Tuning a helical minibinder against a FemAB family protein

This site on a FemAB family protein from Alteromonadales poses a problem of mixed chemistry. Its mostly helical surface sets nonpolar and aromatic side chains among acidic and basic ones, so a binder has to cover greasy patches while leaving nearby charges with either water or a partner. Every structure here is computed, and every statement about binding comes from a prediction of the interface, not a measurement.

Target sequence: MATFTHQWFNNINQIDAHEWTRLFGNEPFTRHAFLYALEQSHCVNQETGWQPHHLAVYEADKLVALAPGYLKSHSYGEYVFDWAWAEAFEQHGLAYYPKWLSGVPFSPIEGQRIAIAHANTQSVYEYIKKQLNLTSIEQGWSGWHVNFCPKMQAQALCTDDIMQRVGVQFQWFNKGFKTFDDFLNTLTARKRKTLKKERAKIAQQSITIEWLQGSHISPETMQLFCEFYQRTYLKRSGHLGYLNIEFFTLLQALMGDQLIVMLAKKDNKIVAATLSLQGENTLYGRYWGANEEIDSLHFELCYYQGIEFAIKHNLHCFHSGAQGEHKIPRGFEPVFTYSSHYIVEPDFRAAINDYLKRERQHMTMYKTQCADLLPFKNQ

Starting binder: DIKNEIKFQLVKIGHRLFQLSQQFNFFKKMADYMTSEQKREMFKRIKDLYEEIGELFEKLEKLLKKAK

The binder has 68 residues, and every residue named with a higher number belongs to the target. On binder helix 1, F8 rests against target E325, I328, P329 and L373, while V11 and H15 meet Y366 and R16 pairs with E325. Further along, F18 and Q22 lie by R358, and F26 and M30 reach A88. On helix 2, R45 pairs with E87. Each variant makes two swaps in the best design so far, called the parent, and is compared with it.

Is the design predicted to be a worse binder than its parent after F18->R and M34->Q?

Result: No, it is predicted to bind about the same. On helix 1, F18 lies against target R358, E359 and H362, whereas arginine keeps H362, reaches M365 and hydrogen-bonds to Q369. In the binder's loop, glutamine gives up most of M34's contact with Q91, and Q22 also loses its hydrogen bond to R358. Gains and losses may cancel, and the parent stays.

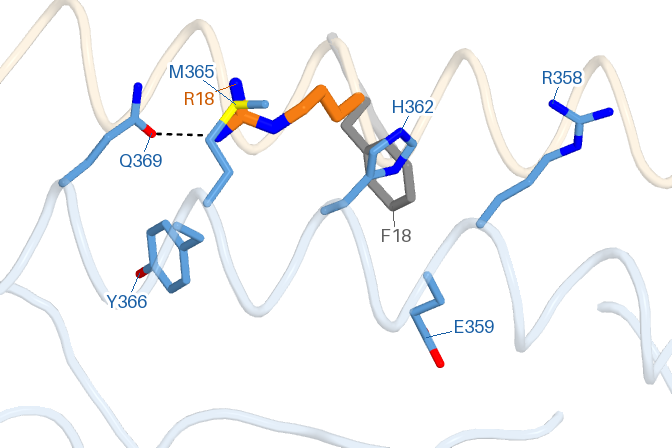
F18->R among target R358, E359, H362, M365 and Q369, with the old side chain gray, the new one orange and target residues blue. The close-ups each come from a single predicted structure, whose polar contacts are dashed; some don't hold up in repeat predictions, and the text doesn't count them.

How would you categorise R16->E with F18->Y: affinity-enhancing, affinity-reducing or affinity-neutral?

Result: Affinity-reducing, by prediction. The variant cannot be placed reliably on the target, so its contacts are unknown. Glutamate puts a negative charge where R16 forms a salt bridge with E325, a plausible cause, though the hydroxyl added at position 18 may also matter. Neither swap is kept.

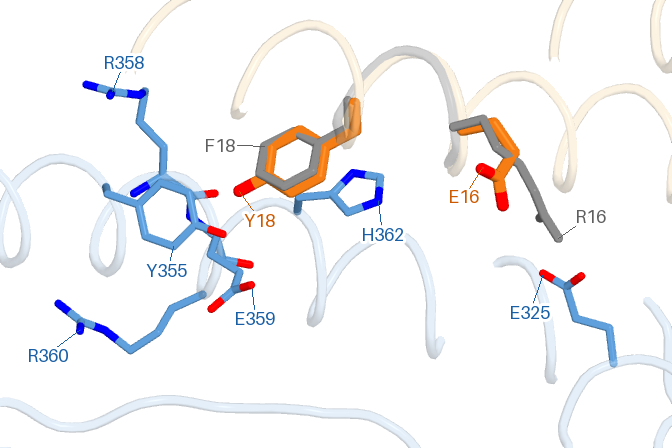
R16->E and F18->Y laid onto the parent's pose, near target E325, R358, E359 and H362.

Does the variant with F18->W and Q38->F show enhanced predicted affinity over the parent?

Result: No, it is comparable. Tryptophan still lies against E359 and H362, though no longer R358, suggesting room for a larger ring. On helix 2, phenylalanine only grazes Q91, where Q38 makes fuller contact. The parent is unchanged.

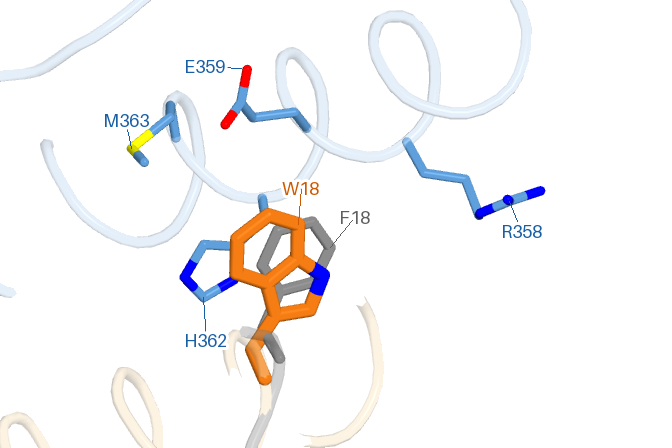
F18->W beside target R358, E359, H362 and M363.

Is F8->K with Q38->L expected to be affinity-enhancing or affinity-reducing?

Result: Expected to be reducing, and no dependable bound arrangement emerges. Lysine brings a charge to a position that faces nonpolar I328, P329 and L373, which is probably costly even with E325 nearby. The effect of leucine near Q91 cannot be separated, and both swaps are dropped.

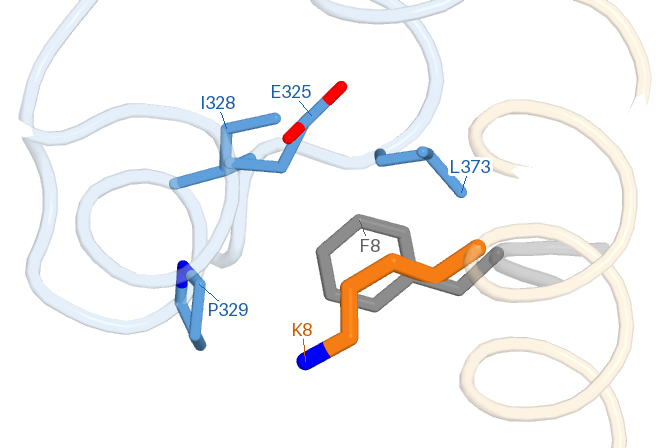
F8->K with target E325, I328, P329 and L373.

Do Q22->E and M30->D make a worse predicted binder than the parent?

Result: No, it is predicted to bind far better. On helix 1, Q22 hydrogen-bonds to R358 and the backbone of Y355. Glutamate trades those bonds for a salt bridge with R358 and still rests on Y355. Aspartate gives up M30's packing against A88, H92 and F348, only brushing the target, and F26 loses contact with A84, W85 and A351. The new charge pair is an appealing explanation, but neither swap is tested alone. This variant becomes the parent.

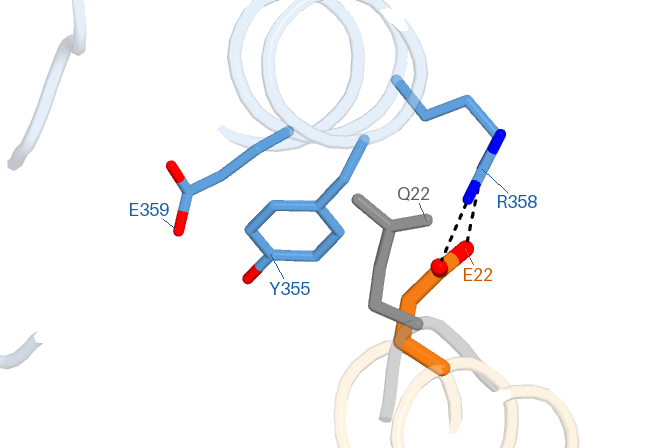
Q22->E beside target Y355, R358 and E359.

Which category fits D1->Y with G14->S: affinity-enhancing, affinity-reducing or affinity-neutral?

Result: Affinity-reducing in the model. Tyrosine at the binder's N-terminus settles against R190, which D1 scarcely reaches, and E5 gains a salt bridge with K191. On helix 1, serine only skims H362 and M365, much as glycine skims H362. These contacts do not explain the loss, and the parent stays.

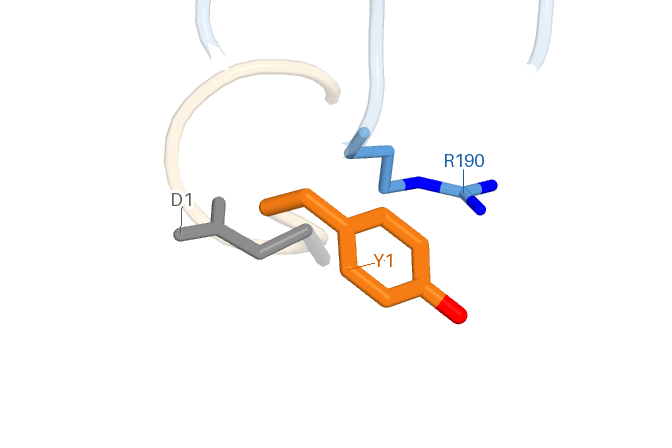
D1->Y next to target R190.

Does the variant with D1->N and E5->Q show enhanced computed affinity?

Result: No, it is comparable to the parent. Asparagine makes closer contact with R190, while position 5 on helix 1 has no lasting target partner before or after. The two negative charges appear dispensable, but the swaps are not carried forward.

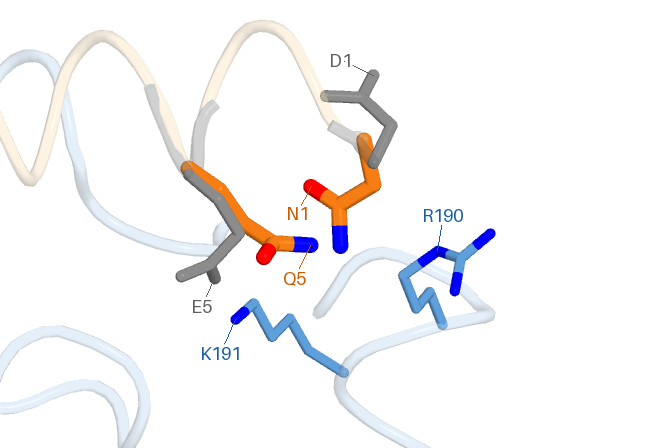
D1->N and E5->Q with target R190 and K191.

Should K7->R with G14->R be expected to enhance or reduce affinity?

Result: Expected to reduce it. On helix 1, R7 lies against L373 as lysine does, R14 reaches M365, and E5 gains a salt bridge with R190. The added contacts leave the decline unexplained, a reminder that touching more of the target need not help. The parent is retained.

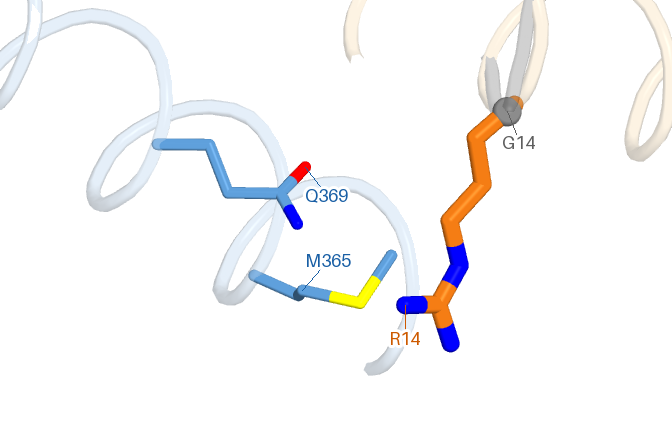
G14->R near target M365 and Q369.

Is the design modelled as a worse binder after E22->R and D30->F?

Result: Yes, it is predicted to bind far worse, with no trustworthy placement on the target. Arginine replaces the acidic partner of R358 with a like charge, and phenylalanine adds bulk near A88, Q91 and H92. Repulsion, crowding or both could be responsible. Both swaps are discarded.

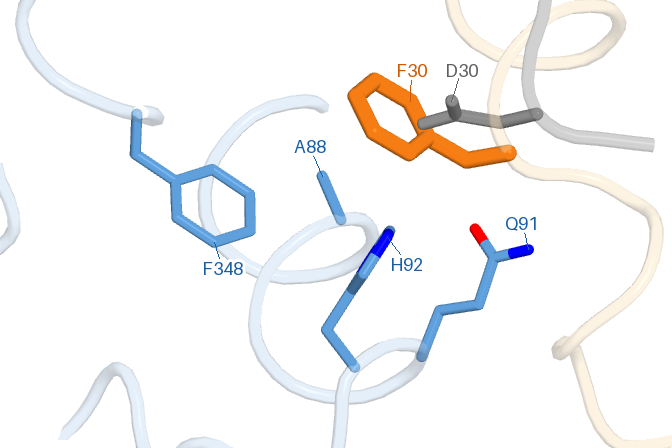
D30->F with target A88, Q91, H92 and F348.

Would you class V11->T with D30->I as affinity-enhancing, affinity-reducing or affinity-neutral?

Result: Strongly affinity-reducing, by prediction. On helix 1, threonine keeps V11's contacts with Y366 and L373 but loses Q369, and isoleucine only grazes Q91. New contacts elsewhere, including a hydrogen bond from Q38 to Q91, do not compensate. A hydroxyl may suit the largely nonpolar surroundings of position 11 poorly, or the lost charge at position 30 may matter. The parent stays.

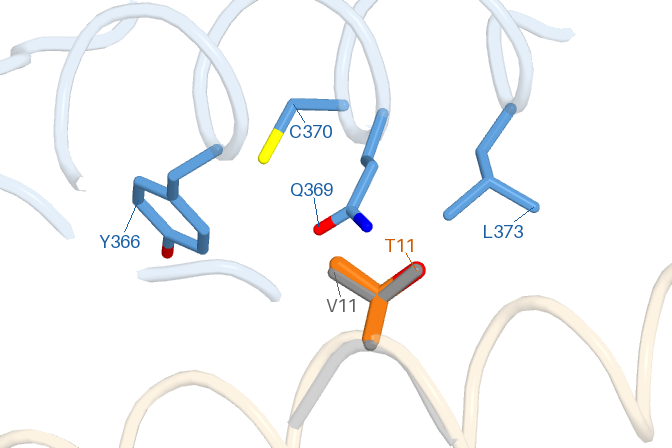
V11->T among target Y366, Q369, C370 and L373.

Does K7->A with Y33->F give enhanced predicted affinity over the parent?

Result: No, it is diminished. Alanine is too short to keep much of K7's contact with L373. At the end of helix 1, phenylalanine meets Q91 and H92 as tyrosine does, while F26 shifts from A88 to Y355. The lost packing may be the cost, although the missing hydroxyl cannot be ruled out. Neither swap is kept.

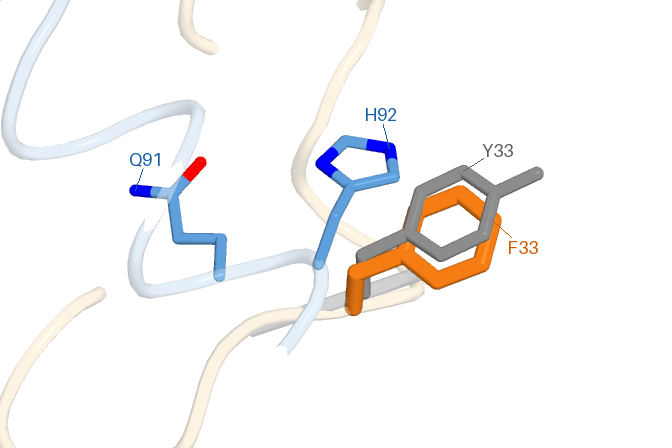
Y33->F beside target Q91 and H92.

Is F8->V with F26->Y expected to be affinity-enhancing or affinity-reducing?

Result: Expected to be greatly reducing. Valine retains L373 but loses E325, I328 and P329. Further along helix 1, tyrosine stays against A88 and adds hydrogen bonds to its backbone and to Q91. Uncovering the patch beneath F8 seems the likelier cause, though the swaps are not separated. The parent is unchanged.

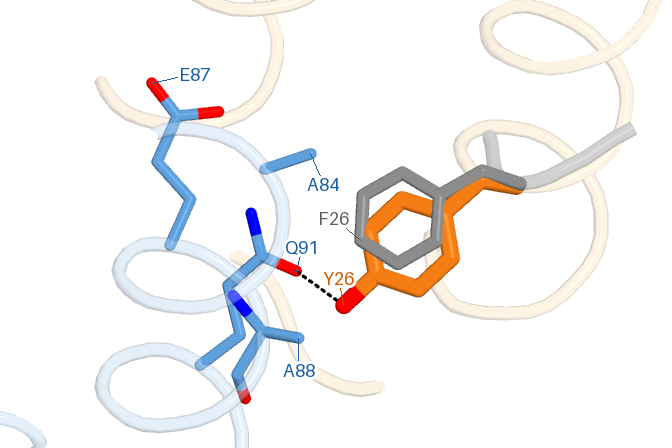
F26->Y with target A84, E87, A88 and Q91.

Do K7->F and E22->F leave a worse predicted binder than the parent?

Result: Yes, it is predicted to bind far worse, and its position on the target is uncertain. Phenylalanine cannot reproduce E22's salt bridge with R358, which may explain the drop, although the new ring near L373 could contribute. Both swaps are dropped.

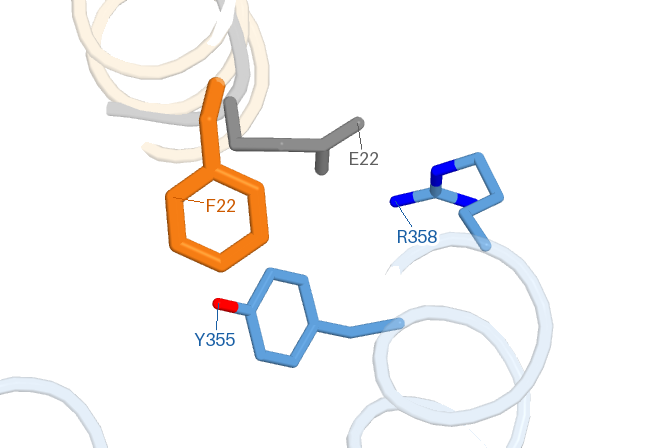
E22->F laid onto the parent's pose, beside target Y355 and R358.

How would you categorise N25->R with R45->K: affinity-enhancing, affinity-reducing or affinity-neutral?

Result: Affinity-enhancing in the model. On helix 1, N25 has no regular target contact, whereas arginine lies against R358 despite their like charges. Arginines can stack, and nearby E22 may soften the repulsion. On helix 2, lysine preserves the salt bridge with E87, and elsewhere D30 now rests on H92. The added packing may help, but neither swap can take sole credit. This variant becomes the parent.

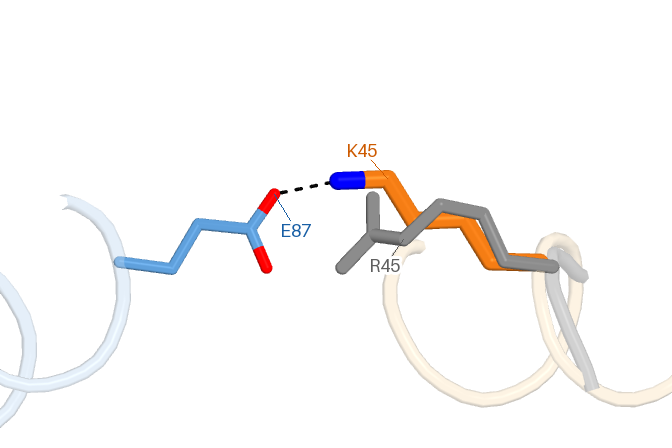
R45->K next to target E87.

Does the variant with F8->M and M42->N show enhanced predicted affinity?

Result: No, it is comparable. M8 keeps I328 and L373 but loses E325 and P329. Meanwhile K7 settles on L373, K12 meets E325, and D30 slips from H92. Long and nonpolar, methionine may cover this patch in a way that valine and lysine cannot. Position 42 on helix 2 only brushes E87 and Q91 in either form. The parent stays.

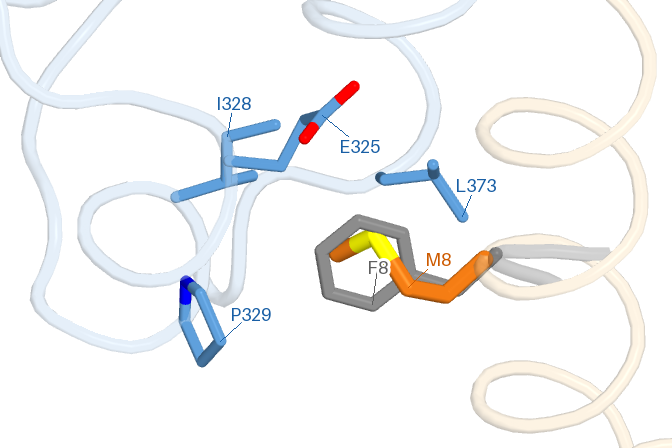
F8->M among target E325, I328, P329 and L373.

Is F18->W with M42->N expected to enhance or reduce affinity?

Result: Expected to do neither. Tryptophan keeps E359 and H362 and exchanges R358 for Y355, while N42 stays at the fringe of E87 and Q91. Packing of H15 on H362 and of D30 on H92 is lost with no clear net cost. Position 18 again appears tolerant, and neither swap is kept.

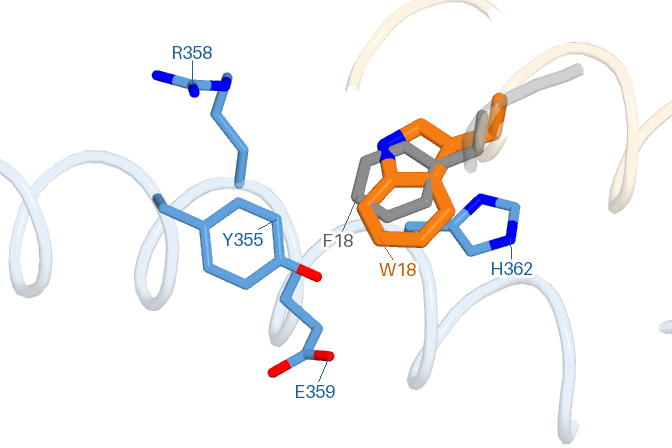
F18->W beside target Y355, R358, E359 and H362.

The best design overall carries Q22->E, N25->R, M30->D and R45->K, and is predicted to bind far better than the start, with a confidently modelled interface.

Final binder: DIKNEIKFQLVKIGHRLFQLSEQFRFFKKDADYMTSEQKREMFKKIKDLYEEIGELFEKLEKLLKKAK

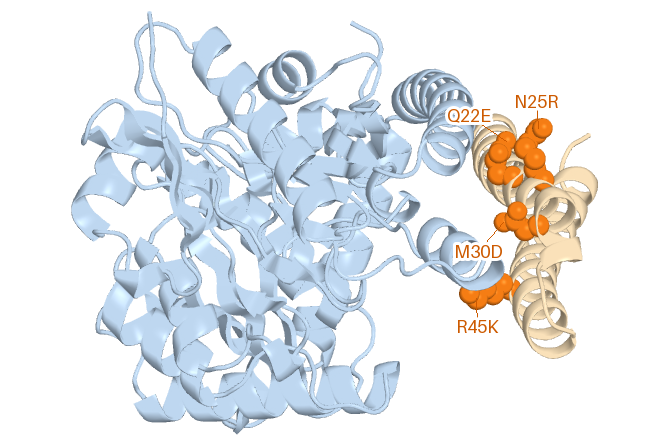
The final complex, with the target pale blue, the binder pale orange and the side chains that differ from the start as orange spheres.

The predictions favor a binder whose first helix combines nonpolar packing with well-placed charges. Position 8 suits a large nonpolar side chain, phenylalanine or methionine, against target I328 and L373, with valine at 11 beside Y366. Arginine at 16 complements E325, and a basic residue at 45 complements E87. The largest predicted gain comes with glutamate at 22, facing R358, together with aspartate at 30, and a further gain comes with arginine at 25 together with lysine at 45. H15 hydrogen-bonds to H362 and lies against M363 and Y366, though it is never varied. Position 18 accommodates phenylalanine, tryptophan or arginine, and position 42 accepts methionine or asparagine.

Because the swaps come in pairs, advice on any one position is an inference. Every variant that replaces E22 or D30 is predicted to bind far worse, so the predictions favor keeping both. They also argue against a short or charged side chain at 8, a polar one at 11 and an acid at 16, and suggest caution in replacing K7 or enlarging G14.